# Reading a minibinder's interface with a Bet v I/major latex protein domain

An aspartate on one of the target's helices is the landmark of this site: in the starting model, a binder tyrosine rests against it and hydrogen-bonds to both its side chain and its backbone. The target is a Bet v I/major latex protein domain-containing protein from the plant order Malpighiales, and the sequence used may be a single domain of it. All structures and binding effects described here are predicted, not measured.

Target sequence: MALHGKIETTLELKSSAEKFYKVWRSQSFHVPKHASKHIQGVDIHAGDWETAGSIRIWQYTIGGKAGVFKEEVSFDDENKIITLNGLEGDVMKIYKVYRPVWQLTPKGSGCLAKLTIEYEKLHPEVPVPEIYVDLMVHMTKDIDEALSTE

Starting minibinder, 93 residues: SFRRLLRRRLRRAVREGLLTRRAARVVYRLAVEAEAVGATIEVPSPSGYELTVPSDFPGAVVLDLALETVKSPRQLRRFRRQVRASIRRARRQ

Co-folded model of the target and the binder:
């Protein structure tokens, strides 16, 4: 059975691709405010909020349980792709590779957000990370709603 | 072999109460067929949004998604319909 894969979904957002991308690109410190039910904090471990290769540590809640995720961020500004390359945290206990990805594509006055987790399992019995896609979906919707009411 | 490993994982899932024997039989047949035709699997999440899992091993994807998303006979029927649609799409290619 394969250990490598990706799981993805697409959402239609009210915010423009530029407005939504800006949050992830340079304003990730706003995410806990926008999606407080899911994300309790994010801190710089190395670098800053705007430089590719910066390392951040996220505190999140999933299924009522707290978790920690340390990642190195990369950006593709031309295609509006943000990738969080997992380094340490609760998911790294069962995944060798774990990379959440957002890609924003303009659509009318809003955008399409493609949410992907690229993963490699540590062993065949590890589930596909569907519950973490669910986390991404709900935090993305919360951010979009927050941006729409600003 | 793929079929041998699939049977082993499904028997374990039944033993652990994750799937009924009937559900496991349905999942087995879907997984074998999806693998044979190389289908990209598209199924609804428990929350209703559409999941897409491209893979070189779609039979394994069918199993993994069934374990995460199929908790009732109604969910099994929906899952079967969606996986069969994915298989039909692949056959037209």
């Amino acid at each position: 059975m394969a250990l490598h894969g990706k799981i993805e979904t697409t959402l239609e957002l009210k915010s423009s691709a530029e407005k939504f991308y800006k949050v992830w690109r340079s304003q990730s410190f706003h995410v806990p405010k926008h999606a407080s039910k899911h994300i309790q904090g994010v801190d710089i471990h190395a670098g800053d909020w705007e430089t590719a290769g910066s390392i951040r540590i996220w505190q999140y809640t999933i299924g009522g349980k707290a978790g920690v995720f340390k990642e190195e961020v990369s950006f593709d500004d031309e295609n509006k792709i943000i990738t969080l390359n997992g380094l340490e945290g609760d998911v790294m206990k069962i995944y060798k590779v774990y990379r959440p990805v957002w890609q924003l594509t303009p659509k009318g006055s809003g955008c399409l957000a493609k949410l992907t987790i690229e993963y490699e399992k540590l062993h065949p019995e590890v589930p596909v990370p569907e519950i973490y896609v669910d986390l991404m979906v709900h935090m993305t919707k919360d951010i979009d709603e927050a941006l729409s009411t600003e | 072999s793929f079929r041998r490993l699939l049977r082993r994982r499904l028997r374990r899932a039944v033993r652990e109460g994750l799937l009924t024997r009937r559900a496991a039989r349905v999942v087995y047949r879907l997984a074998v067929e999806a693998e044979a035709v190389g289908a990209t699997i598209e199924v609804p999440s428990p929350s209703g949004y559409e999941l897409t899992v491209p893979s070189d091993f779609p039979g394994a994807v069918v199993l993994d998604l069934a374990l995460e998303t199929v908790k009732s006979p109604r969910q099994l029927r929906r899952f079967r319909r969606q996986v069969r649609a994915s298989i039909r799409r692949a056959r037209r290619q």

That aspartate is the target's Asp134. Beside it, the binder's second strand runs along the target's first, while the binder's first and third helices reach the target's N terminus and the loop around Glu125. Mutations always refer to the binder, and each mutant is built on, and compared with, the best design so far.

## The third helix and the paired strands

The first mutation is Glu68Tyr. In the binder's third helix, Glu68 lies against the target's Pro127 and close to the like charge of Glu130. If you make this change, predicted binding stays about the same, so it is not kept. The tyrosine packs on the target's Glu130 and Ile131. Removing a repulsion sounds helpful, but here it may simply trade one modest contact for another.

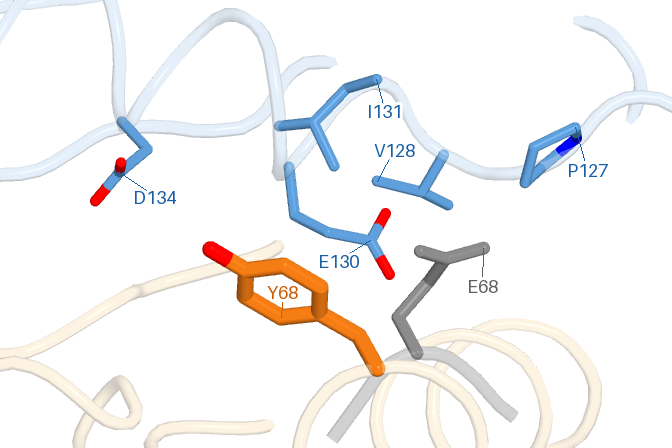
Glu68Tyr near the target's Pro127, Glu130 and Ile131, with the old side chain gray, the new one orange and target residues blue. These views use one predicted model apiece and draw its polar contacts as dashes; a bond that most other predictions lack is treated as absent in the text.

The next mutant combines Thr52Tyr, Val53Ala and Leu65Tyr. On the binder's strand, Thr52 pairs backbone to backbone with the target's Glu8 and Val53 packs on Ile7, while Leu65, in the third helix, only grazes Val128. The predicted effect is unfavorable. The mutant cannot be placed reliably on the target. Alanine may cover Ile7 too poorly, though either tyrosine could also be responsible.

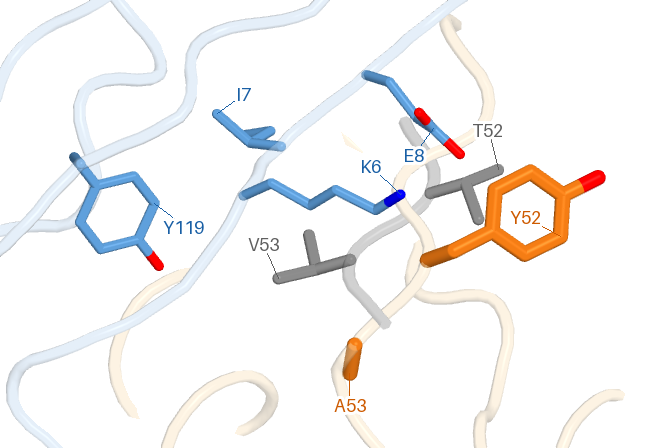
Thr52Tyr and Val53Ala, overlaid on the earlier pose beside the target's Lys6, Ile7 and Glu8.

Leu51Met and Phe57Gln alter a strand residue that packs on the target's Ile7 and Val133 and a loop residue that rests on Ala2. Relative to the best design so far, the pair is likely detrimental to binding. Its position on the target is uncertain. Flexible methionine may fill the space between the target's strand and helix less well than leucine, but its effect cannot be separated from the glutamine's.

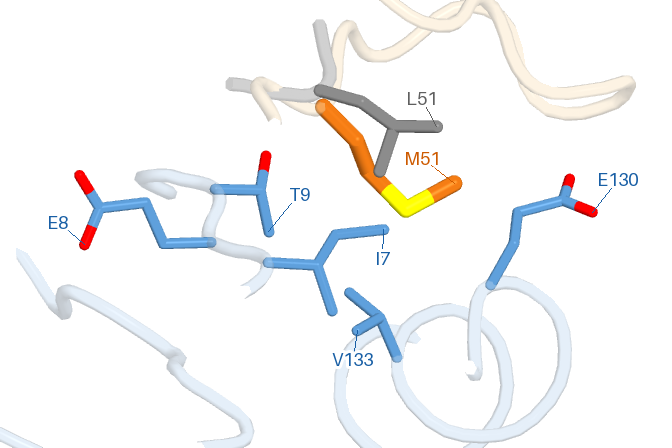
Leu51Met among the target's Ile7, Thr9 and Val133.

Tyr49Glu, Thr52Arg and Asp64Leu come together. Tyr49 is the tyrosine bonded to the target's Asp134, and it also packs on Thr9 and Val137. Thr52 pairs with Glu8, and Asp64 forms a salt bridge with Lys121 while touching Val128. With these mutations, predicted binding drops sharply. No dependable model of the complex emerges. Plausibly, glutamate brings a negative charge next to Asp134, and leucine cannot balance the charge of Lys121.

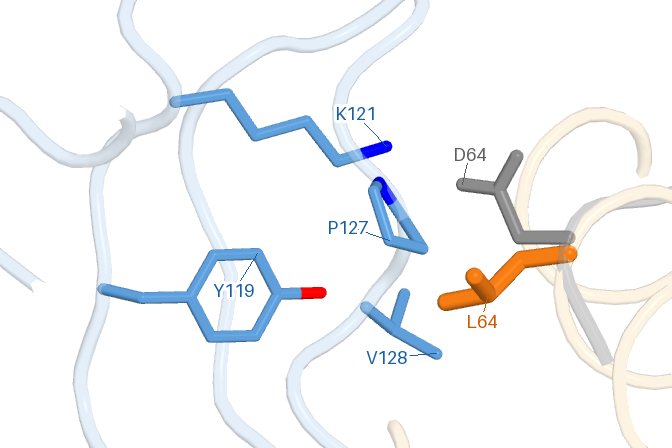
Asp64Leu, overlaid on the earlier pose near the target's Lys121, Pro127 and Val128.

## The first helix and the strand's neighbors

Leu5Ala and Arg9Trp both lie in the binder's first helix, where Leu5 brushes the target's Met1 and Arg9 makes a salt bridge with Glu125. The prediction is strongly unfavorable. The binding arrangement is left unresolved. Tryptophan cannot replace the charge pairing, although shortening Leu5 could also disturb how the helix sits.

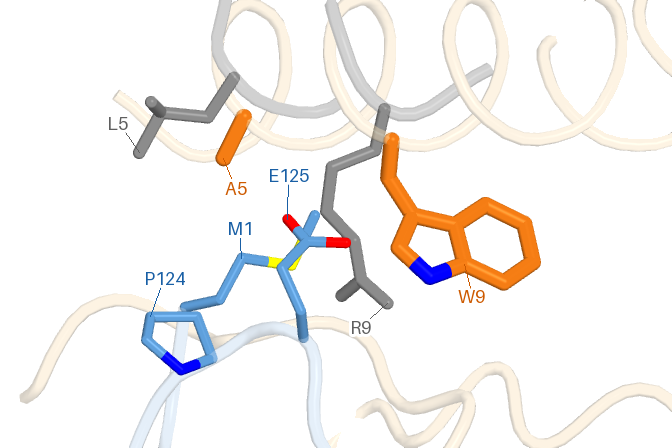
Arg9Trp and Leu5Ala, overlaid on the earlier pose near the target's Met1, Pro124 and Glu125.

In the mutant with Leu6Thr and Phe57Tyr, the original Leu6 has no lasting contact with the target, and Phe57 lies on Ala2. These mutations are likely neutral for binding and are not carried forward. Thr6 remains out of contact, and Tyr57 packs on Ala2 as before, suggesting that the added hydroxyl changes little.

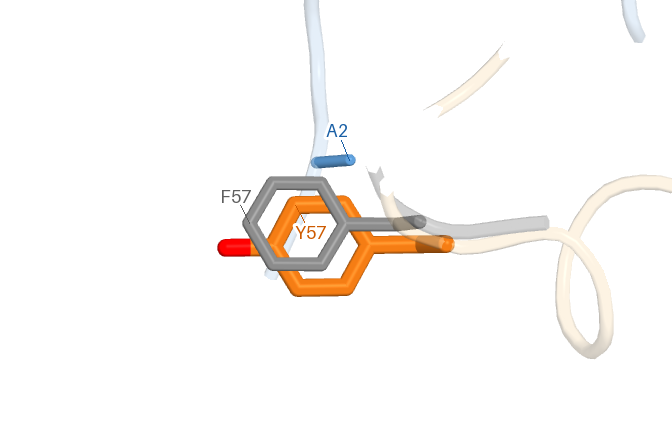
Phe57Tyr beside the target's Ala2.

Leu6Met revisits that noncontacting position, together with Val53Asp at the strand residue covering the target's Ile7. Make both, and binding is expected to fall steeply. The model finds no convincing placement. A charge against a hydrocarbon side chain is the natural suspect, though this pair alone cannot establish that.

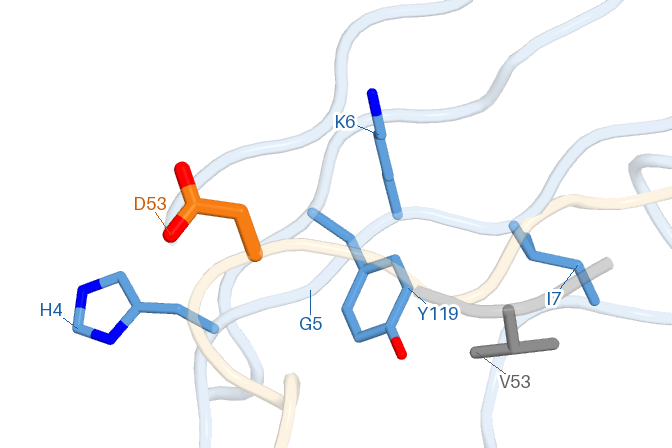
Val53Asp, overlaid on the earlier pose by the target's Gly5, Lys6 and Ile7.

Tyr49Met and Thr52His replace the ring at the target's Asp134 and the threonine opposite Glu8. The computed effect is very unfavorable. The mutant's contacts cannot be trusted. Methionine is hydrophobic but has neither ring nor hydroxyl, which may matter here. However, both mutants lacking Tyr49 also change Thr52, so the blame stays shared.

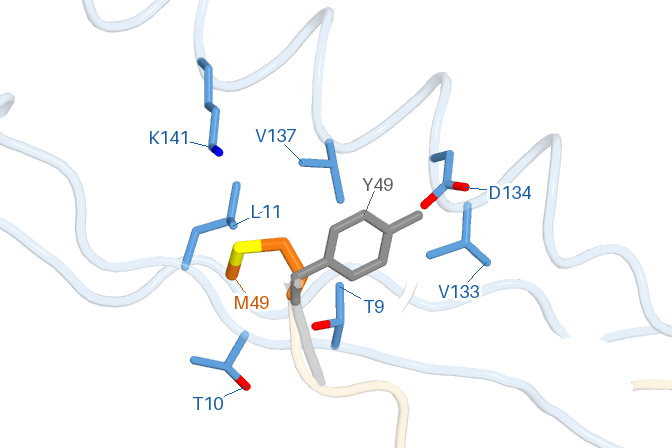
Tyr49Met near the target's Thr9, Val133, Asp134 and Val137.

Val53Asp now appears alone, again replacing the valine on the target's Ile7. It is likely highly detrimental to binding. Once more there is no reliable pose, and this mutation is enough to account for the result with Leu6Met. Aspartate is costly to strip of water and favors strands less than valine does, and either property could be at work.

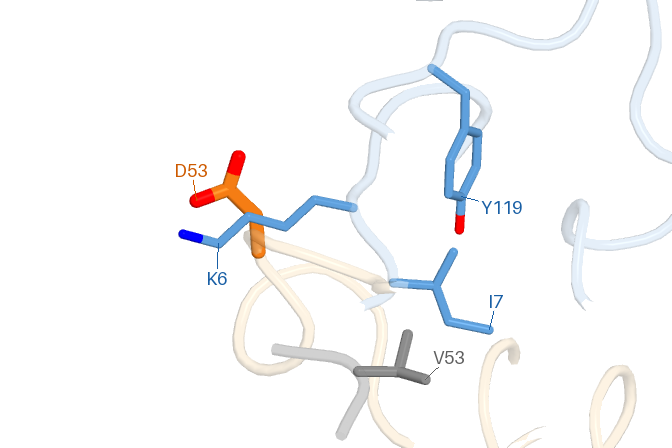
Val53Asp, overlaid on the earlier pose next to the target's Lys6, Ile7 and Tyr119.

Leu5Phe and Val53Ile enlarge the hydrophobic residues that meet the target's Met1 and Ile7, respectively. With both in place, predicted binding goes down. The docking becomes uncertain. Isoleucine adds only one carbon to valine, so the fit at position 53 may be tight, or the phenylalanine may be the obstacle.

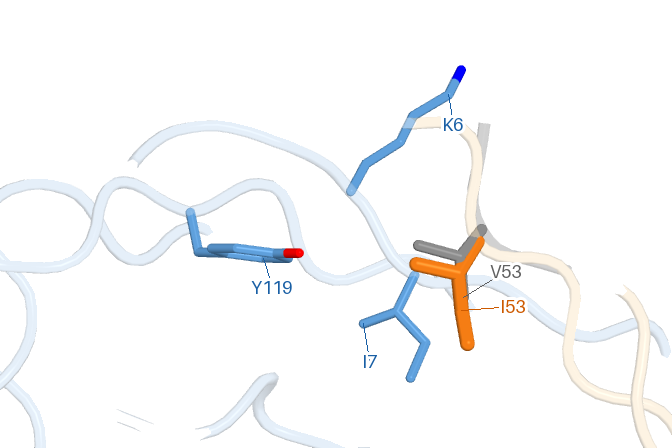
Val53Ile next to the target's Lys6, Ile7 and Tyr119.

## The target's N terminus

Ala60Arg changes a small residue in the binder's third helix that packs on the target's Met1. The predicted effect is unfavorable. No well-defined complex results. A long, charged side chain may be hard to accommodate beside the target's nonpolar first residues.

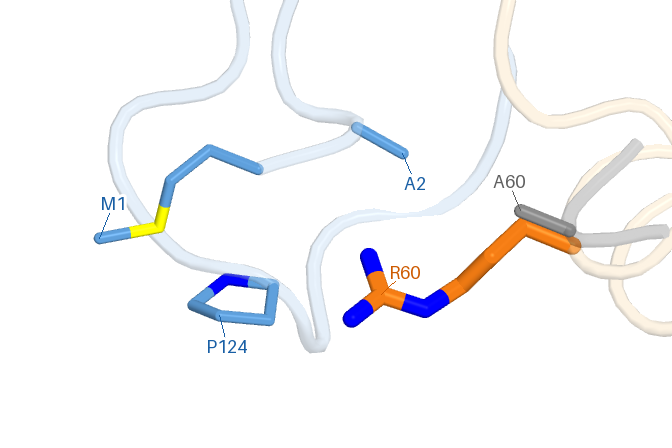
Ala60Arg near the target's Met1, Ala2 and Pro124.

Ala60Leu puts a different side chain at the same contact with Met1. It is likely beneficial for binding, and this mutant becomes the best design so far. Leu60 only skims the target's Ala2, and the binder's Val53 loses its packing on Ile7, so the contacts do not explain the gain. Leucine may suit this position better than arginine because it is nonpolar.

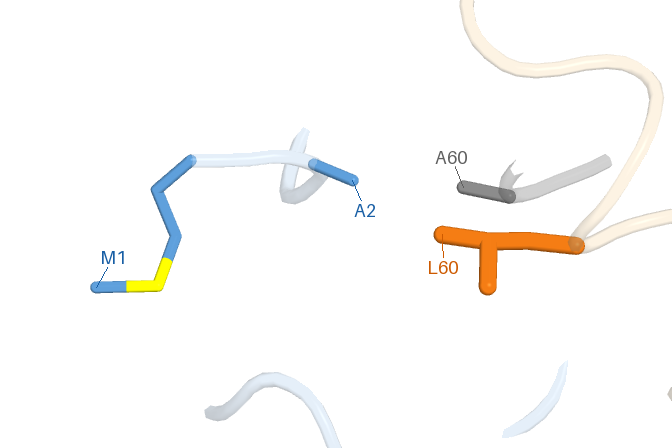
Ala60Leu beside the target's Met1 and Ala2.

## Along the strand and the target's helix

Arg9Trp, Leu51Val and Asp56Gly are made on the Leu60 design. There, Arg9 bridges to the target's Glu125 while sitting near the positive Lys121, Leu51 packs on Glu130 and Val133, and Asp56 lightly touches His4. Make these changes, and modelled binding falls a long way. The complex is too uncertain to read. A lost salt bridge, a shorter hydrophobic side chain and a looser loop could each contribute.

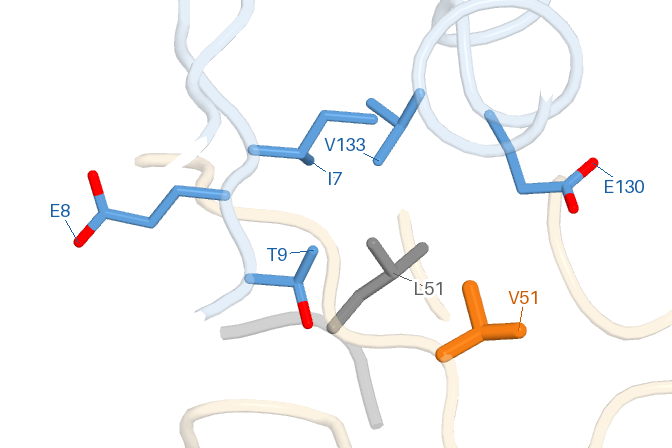
Leu51Val, overlaid on the earlier pose among the target's Ile7, Glu130 and Val133.

Ser47Val and Val61Tyr replace a loop serine that hydrogen-bonds to the target's Asp134 and a third-helix valine that packs on Val128. The prediction is markedly unfavorable. The binder has no clear placement. Valine lacks serine's hydroxyl, and tyrosine may crowd the target's loop, but neither is tested alone.

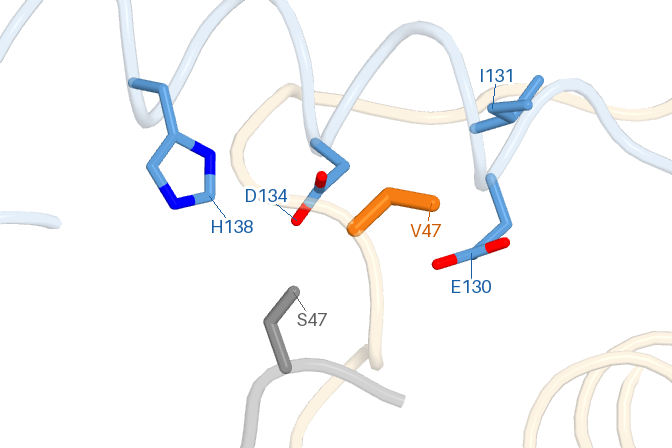
Ser47Val, overlaid on the earlier pose near the target's Ile131, Asp134 and His138.

The next mutant carries Pro54Thr, Phe57Glu and Glu68Tyr. Pro54 packs on the target's Lys6, Phe57 covers Met1 and Ala2, and Glu68 sits near the like-charged Glu130. Together they are likely very beneficial for binding, and all are carried forward. Thr54 forms a backbone hydrogen bond with Lys6, Glu57 just reaches Leu3, and Tyr68 packs on Glu130 and Ile131. The binder's Leu51 and Val53 regain Ile7 and Leu5 meets Glu125, while Arg9 loses its salt bridge and Ser47 its bond to Asp134.

Unlike proline, threonine has a backbone NH, so extended strand pairing is an attractive explanation. Still, no mutant isolates it. Glu68Tyr alone made little difference on the starting design, though it could behave differently in this company.

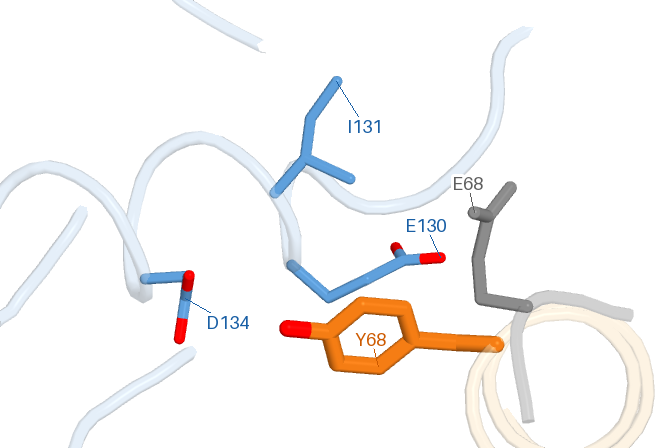
Glu68Tyr beside the target's Glu130, Ile131 and Asp134.

Arg9Gln, Glu50Trp and Leu51Ala follow. Arg9 now only brushes the target's Glu125, Glu50 hydrogen-bonds through its backbone to Thr9, and Leu51 spans Ile7 and Val133. With these mutations, predicted binding decreases greatly. The binder shifts: Gln9 has no persistent contact, Trp50 keeps the backbone bond, and Ala51 reaches Ile7 but not Val133. Tyr49 gives up its bond to Asp134 for one to the backbone of Glu130, although Ser47 regains Asp134. A gap left by shrinking Leu51 could explain the movement, but the other mutations may share in it.

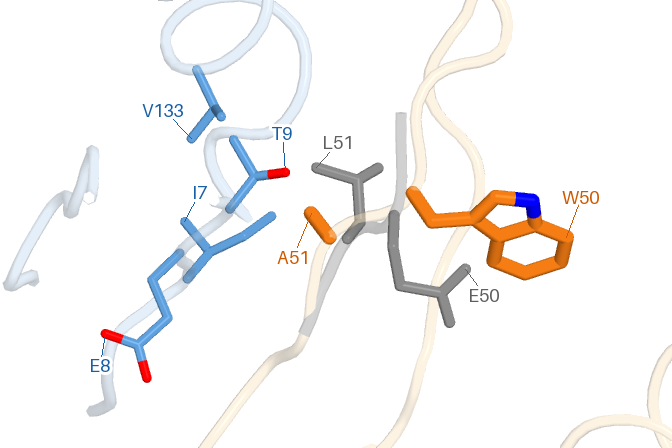
Leu51Ala and Glu50Trp along the target's Ile7, Glu8, Thr9 and Val133.

Glu50Ile and Thr69Ile change the strand residue bonded to the target's Thr9 and a third-helix residue with no regular target contact. The predicted effect is favorable, and both are kept. Ile50 retains the backbone bond, and Ile69 stays off the target. Elsewhere, the binder's Arg9 packs on Glu125 as Leu5 leaves it, Asp56 hydrogen-bonds to His4, and Asp64 bridges to Lys121. Isoleucine's preference for strands may steady the pairing, but the gain appears indirect and belongs to the pair.

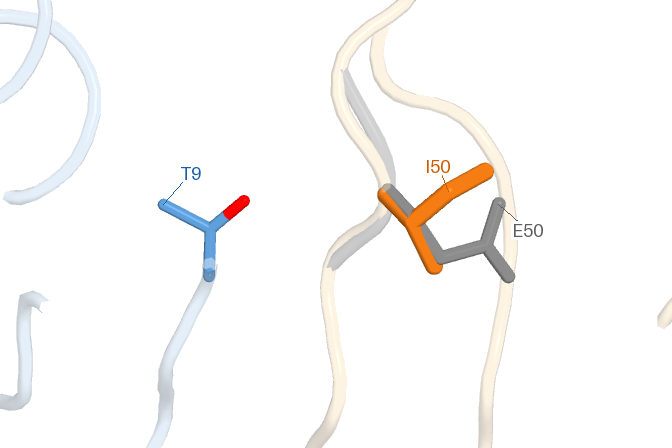
Glu50Ile opposite the target's Thr9.

## The interface as a whole

The best design overall carries Glu50Ile, Pro54Thr, Phe57Glu, Ala60Leu, Glu68Tyr and Thr69Ile. It is predicted to bind far better than the start, with a confidently modelled interface.

Final sequence: SFRRLLRRRLRRAVREGLLTRRAARVVYRLAVEAEAVGATIEVPSPSGYILTVTSDEPGLVVLDLALYIVKSPRQLRRFRRQVRASIRRARRQ

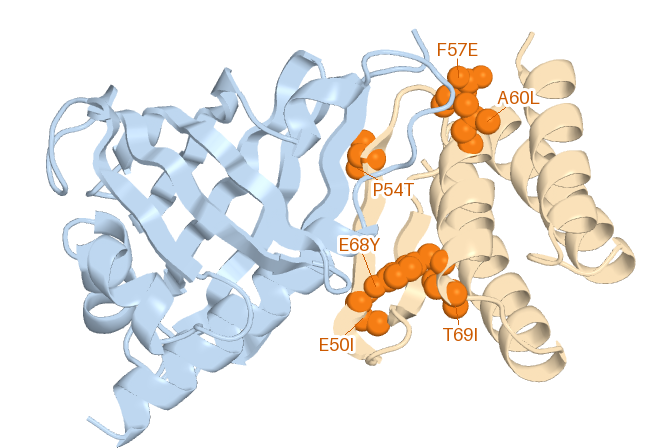
The final complex, with the target pale blue, the binder pale orange and side chains that differ from the start as orange spheres.

The predictions favor a binder strand that pairs with the target's first strand, with backbone hydrogen bonds from binder positions 50, 52, 54 and 56 to Thr9, Glu8, Lys6 and His4. Residues suited to strands, such as isoleucine at 50 and threonine at 52 and 54, fit this pattern. Between them, the favored side chains are Leu51 across the target's Ile7 and Val133 and Val53 on Ile7. Tyr49 adds a ring against Thr9 and Val137 and a hydrogen bond to Asp134.

Around this strand, the models favor complementary charges: the binder's Arg8 and Arg9 at the target's Glu125, and its Asp64 at Lys121. Leucine is preferred at 60, and Tyr68 lies against the target's Glu130, while position 57 does not need to be aromatic.

The clearest things to avoid are aspartate at 53 and arginine at 60, each predicted to weaken binding on its own. Replacing Tyr49, Leu51 or Thr52, or putting tryptophan at 9, also looks risky in the predictions, although that evidence comes only from combined mutations.